Designing a minibinder against the ferredoxin subunit of naphthalene 1,2-dioxygenase

The target is the ferredoxin subunit of the naphthalene 1,2-dioxygenase system.

Target sequence: MDWIKVASAQELSNDEAKTVNVAGRGIALYRIDDEFFATDGMCTHATALLSEGYVEDGCVECPLHQGRFDIRTGKAMCAPVTVDLRIHPVKREGDDIYVLSPASE

Starting binder sequence: SERKRKLKARIVHYAKLLRKKAEEAGVEGEDADRLSRVIDAFEGFEDGSMTAESIDPNGPEVELLRELIRIFADNEIIRSILELLLSIVIELLQ

All structures and changes in binding described here are computed predictions, not measurements.

The first trial is Leu17Lys, in the binder's first helix, where the leucine rests against the target's Glu52. The replacement is computed to be strongly unfavorable, and the starting design remains the current lead. The variant cannot be placed reliably on the target. Lysine might seem a natural partner for glutamate, but this position probably needs leucine's nonpolar bulk more than a charge.

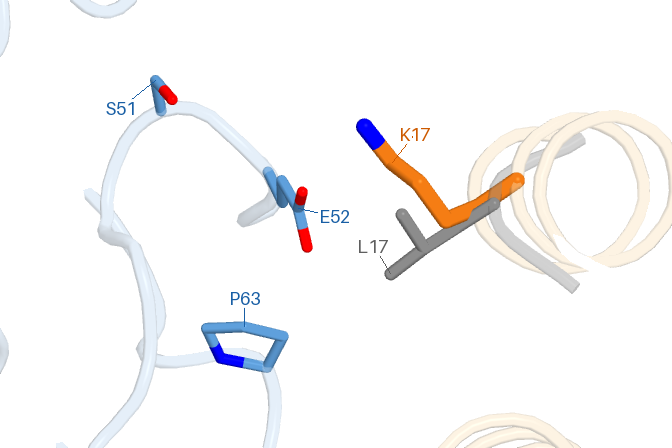
Leu17Lys, with the old side chain in gray, the new one in orange, and the target's Ser51, Glu52 and Pro63 in blue. Dashes in these pictures mark polar contacts in a single prediction; the discussion ignores those that don't recur across predictions.

Trial 2, Leu17Ala, shortens the same leucine beside the target's Glu52 to a methyl group. This too is computed to be very unfavorable, and no dependable binding arrangement emerges. Since alanine suits a helix well, lost packing is a likelier cause than a disturbed backbone.

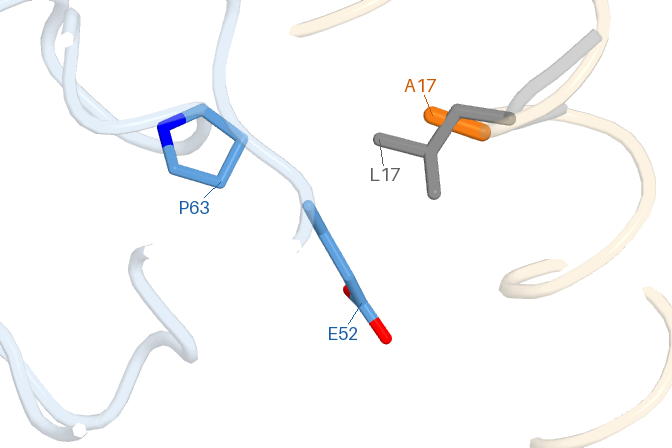
Leu17Ala beside the target's Glu52 and Pro63.

Trial 3 combines Arg10Leu/Tyr14Phe/Leu17Pro in the first helix. Arg10 and Tyr14 both lie against the target's Tyr54 and engage its Glu61, by a salt bridge and a hydrogen bond respectively. Tyr14 also touches target Pro63, while Leu17 meets target Glu52. The combination is computed to be highly unfavorable, leaving the binder's position uncertain. Both polar links to Glu61 become impossible, and proline tends to break helices, but these effects cannot be separated.

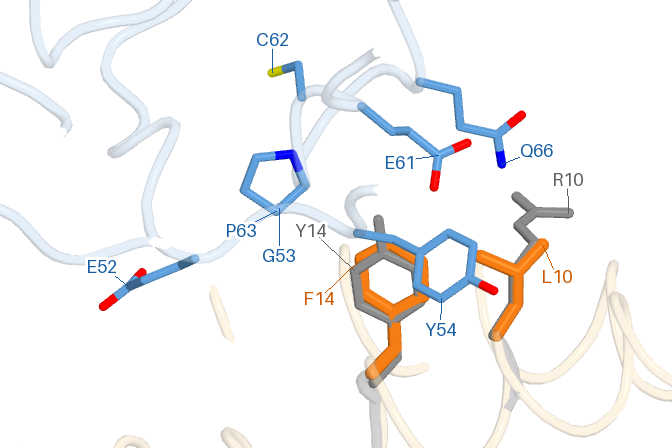
Tyr14Phe and Arg10Leu, superimposed on the earlier design's pose, with target Glu52, Gly53, Tyr54, Glu61 and Pro63.

Trial 4 is Tyr14Trp, at the tyrosine that contacts the target's Tyr54 and Pro63 and hydrogen-bonds to its Glu61. Computed to be favorable, this variant becomes the current lead. Tryptophan preserves those interactions and adds packing against target Gly53 and Glu61. Elsewhere, the binder's Leu17 reaches target Pro63 and its Glu76 gains contact with target Leu64 and a hydrogen bond to His65, while its Ala9 eases off Tyr54. The larger ring probably covers this patch more fully.

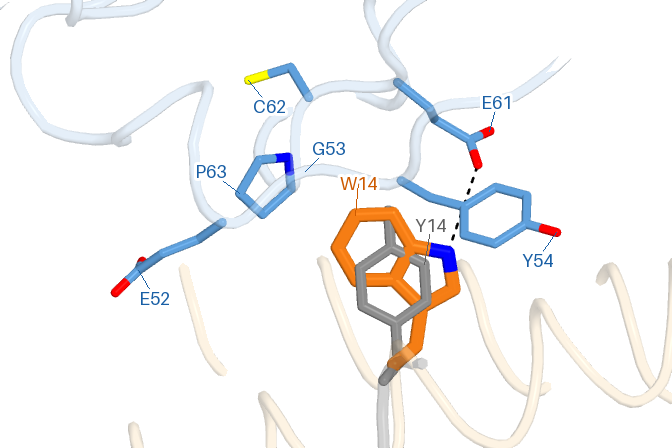
Tyr14Trp among the target's Glu52, Gly53, Tyr54, Glu61, Cys62 and Pro63.

Trial 5 makes Ile77Gln in the binder's fourth helix, where isoleucine sits against the target's Pro63 and Leu64. The change is computed to be unfavorable. Glutamine only grazes Leu64, and the hydrogen bond from binder Glu76 to target His65 disappears. A polar amide is presumably a poor match for these nonpolar loop residues.

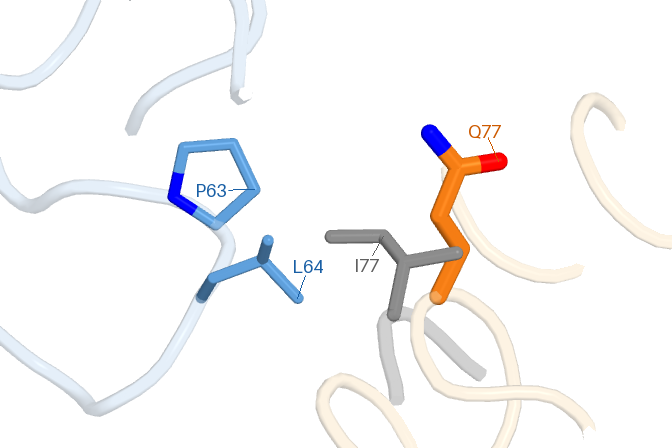
Ile77Gln next to the target's Pro63 and Leu64.

Trial 6 is Lys6Thr/Glu76Arg/Ser80Arg. Lys6 forms a salt bridge with the target's Glu56. Glu76 and Ser80 both touch target Leu64, the former hydrogen-bonding to His65 and the latter to the backbone of Pro63 and His65. Together the replacements are computed to be strongly unfavorable. Thr6 and Arg76 hardly reach the target, although Arg80 still engages Leu64 and His65. The binder's Ala9 regains target Tyr54, but its Leu17 and Ile77 lose Pro63, and its Trp14 loses the hydrogen bond to target Glu61. The missing salt bridge and crowding by the arginines could both contribute.

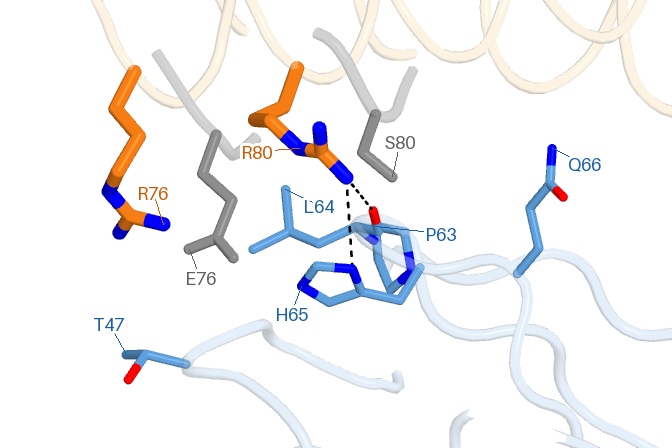
Ser80Arg and Glu76Arg with the target's Thr47, Pro63, Leu64, His65 and Gln66.

In trial 7, Leu84Ser replaces a fourth-helix leucine that contacts the target's Pro63 and Gln66. The effect is computed to be about neutral, so the current lead keeps leucine. Serine touches Gln66 and hydrogen-bonds to it, while binder Trp14 loses its hydrogen bond to target Glu61. The new polar contact may roughly offset what is lost.

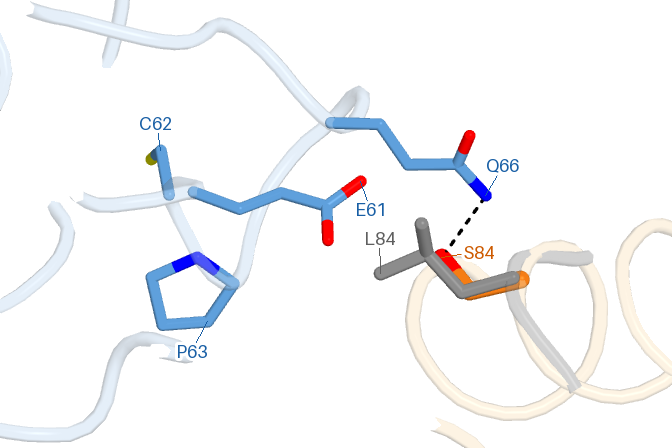
Leu84Ser near the target's Glu61, Cys62, Pro63 and Gln66.

Trial 8, Ile81Trp, enlarges a fourth-helix residue that only brushes the target's Pro63. It is computed to be unfavorable by a wide margin. With no trustworthy model of the complex, contacts cannot explain why. One possibility is that tryptophan does not fit and disrupts the packing of the binder's own helices.

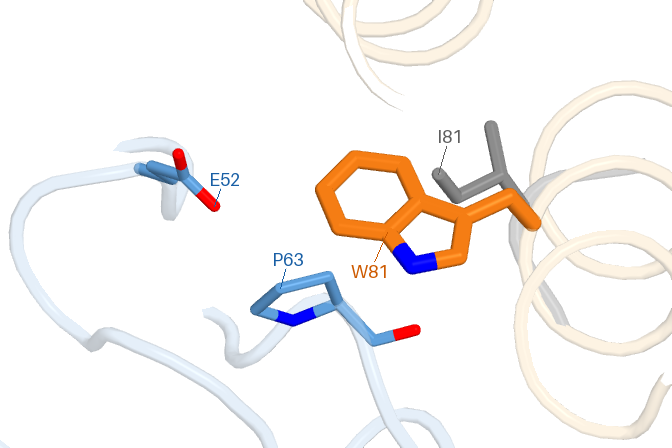
Ile81Trp, superimposed on the earlier design's pose, with target Glu52 and Pro63.

Trial 9 joins Lys6Arg/Lys8Ala/Ile77Met. Lys6 pairs with the target's Glu56, Lys8 has no lasting contact with the target, and Ile77 rests on target Pro63 and Leu64. The set is computed to be favorable, and all three replacements join Trp14 in the current lead. Arg6 forms salt bridges with both Glu56 and Asp57 of the target, and Met77 keeps isoleucine's partners, though Trp14 no longer hydrogen-bonds to target Glu61. Arginine's broader reach across the acidic pair is a plausible cause, but none of these replacements is tested alone.

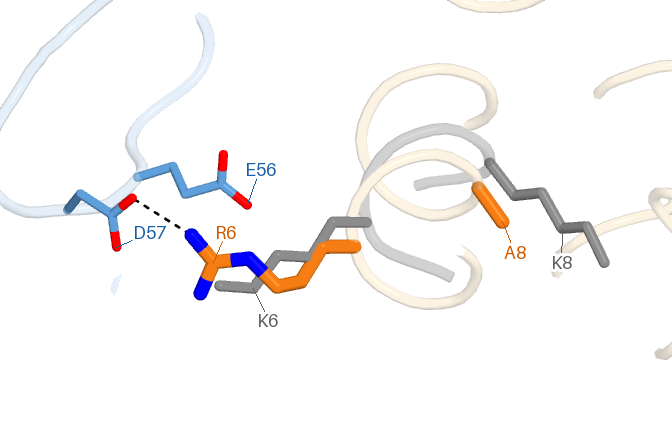
Lys6Arg and Lys8Ala, shown with the target's Glu56 and Asp57.

Trial 10 is Glu28Thr, at a binder loop residue with no persistent target contact. The replacement is computed to make essentially no difference and is not kept. Threonine also stays clear of the target, which probably explains the indifference.

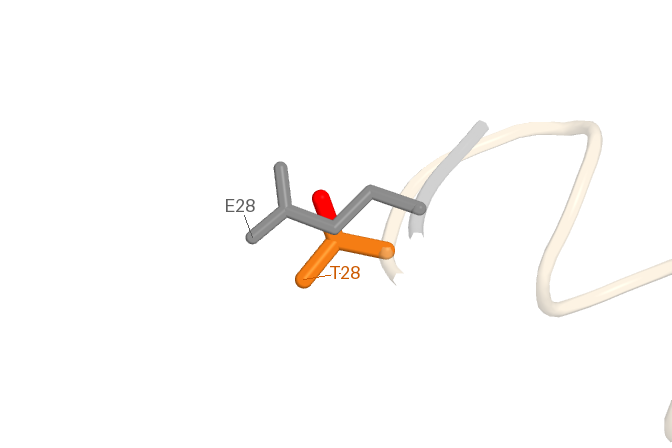
Glu28Thr, with no target residue near enough to be shown.

Trial 11, Met77Phe, puts an aromatic ring where methionine lies against the target's Pro63 and Leu64. The computed effect is unfavorable. Phenylalanine retains both partners and adds target Ala48, and binder Ser80 gains a hydrogen bond to target Gln66, but binder Leu84 comes away from Pro63. The rigid ring may shift how the helix sits. Taken with the glutamine result, this suggests that position 77 suits a nonpolar side chain of moderate size.

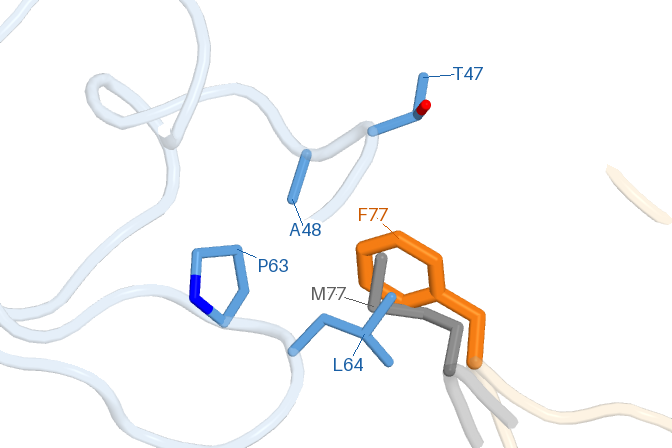
Met77Phe with the target's Thr47, Ala48, Pro63 and Leu64.

Trial 12 is Arg10Trp, replacing the arginine that lies along the target's Tyr54 and forms a salt bridge with its Glu61. This is computed to be unfavorable. The binder docks differently, with Trp10 against target Gly24 and Arg25. The charge pair with Glu61 probably helps set the original orientation.

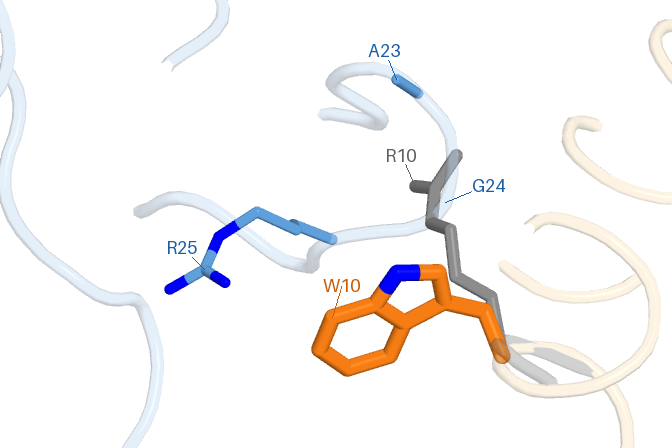
Arg10Trp, with the old binder superimposed on the new pose, near target Ala23, Gly24 and Arg25.

Trial 13, Arg10Phe, puts a smaller ring in place of that same partner of target Tyr54 and Glu61. Here the result is computed to be strongly unfavorable. Again the binder relocates, bringing Phe10 to target Gly24 and Arg25. Neither aromatic residue appears able to stand in for arginine, which offers packing and positive charge together.

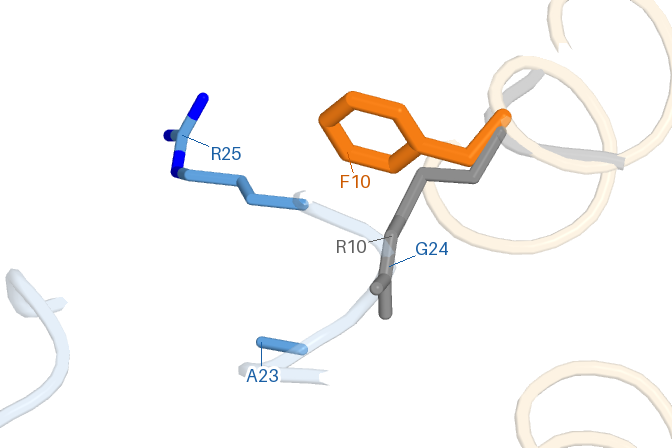
Arg10Phe, with the old binder overlaid on the new pose, beside target Ala23, Gly24 and Arg25.

In trial 14, Ala9Val enlarges a first-helix residue that is only just in reach of the target's Tyr54. Computed to be roughly neutral, it is not carried forward. Valine does settle against Tyr54, but the contact may be too peripheral to matter, or offset by valine's weaker preference for helices.

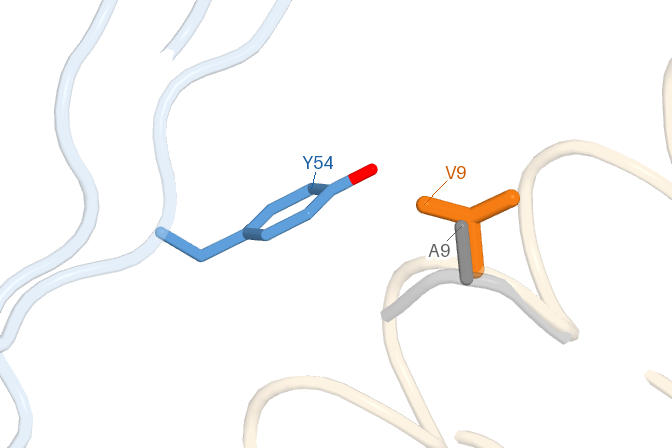
Ala9Val beside the target's Tyr54.

Trial 15 combines Arg10Asp/Leu17Arg/Lys20Arg. Arg10 engages the target's Tyr54 and Glu61, Leu17 touches its Glu52 and Pro63, and Lys20 forms a salt bridge with that same Glu52. The variant is computed to be very unfavorable, and no convincing complex is found. Aspartate would probably repel Glu61, and a charge at binder position 17 recalls the first trial. The separate effect of Lys20Arg is unknown.

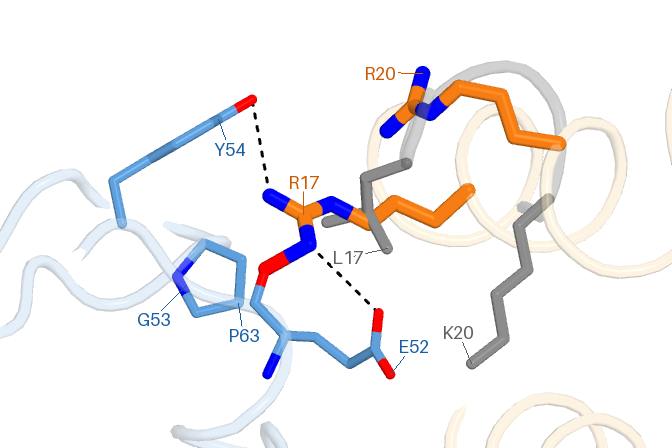
Leu17Arg and Lys20Arg with the target's Glu52, Gly53, Tyr54 and Pro63.

Trial 16 is Leu84Lys, at the leucine resting against the target's Pro63 and Gln66. The replacement is computed to be favorable and enters the current lead. Lysine still touches Pro63, while forming a salt bridge with target Glu61 and hydrogen bonds to the backbone of target Cys62 and His65. Binder Ser80 gains a hydrogen bond to the backbone of target Leu64, and binder Glu76 loses its bond to His65. Unlike serine, lysine seems long enough to preserve nonpolar packing while delivering a charge to the loop.

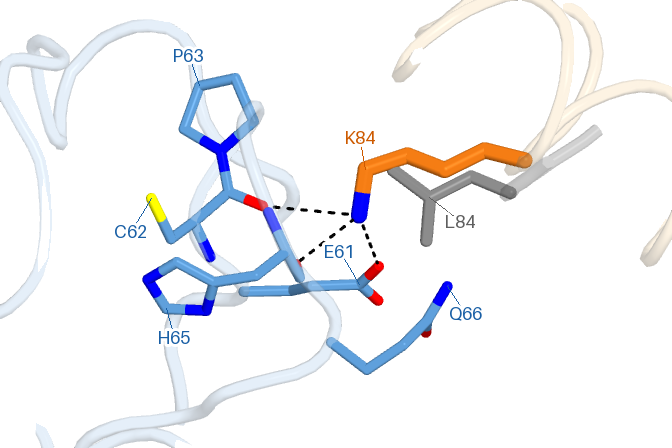
Leu84Lys among the target's Glu61, Cys62, Pro63, His65 and Gln66.

The best design overall carries Lys6Arg/Lys8Ala/Tyr14Trp/Ile77Met/Leu84Lys. Its binding is computed to be far more favorable than that of the starting design, and its interface is predicted with confidence.

Final binder sequence: SERKRRLAARIVHWAKLLRKKAEEAGVEGEDADRLSRVIDAFEGFEDGSMTAESIDPNGPEVELLRELIRIFADNEMIRSILEKLLSIVIELLQ

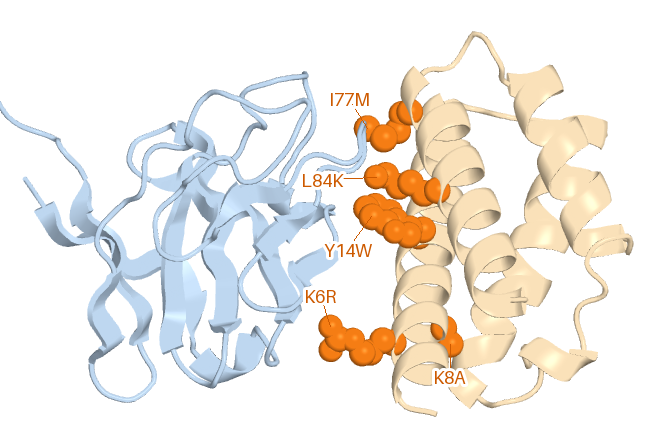
The whole final complex, with the target in pale blue, the binder in pale orange, and side chains that differ from the start as orange spheres.

The predictions favor a binder that covers the target's Tyr54, Pro63 and Leu64 with nonpolar groups and meets the surrounding acidic residues with positive charges. On the binder's first helix, that means a large aromatic ring at position 14, leucine at 17, and arginine at 10 to pair with target Glu61. In the final model, binder Arg6 also pairs with target Glu56 and Asp57, binder Lys20 and Lys21 pair with target Glu52, and binder His13 hydrogen-bonds to the target backbone, although no trial isolates these contributions. On the fourth helix, the predictions favor a medium-sized nonpolar residue at 77 and lysine at 84, with a small serine retained at 80 against the backbone of the target loop.

The predictions argue against shrinking or charging binder position 17, trading Arg10 for an aromatic residue, placing glutamine or phenylalanine at 77, and putting tryptophan at 81. Arginines at 76 and 80 are suspect, though tried only in combination. The replacements at 9 and 28 matter little, and an added contact does not by itself improve predicted binding.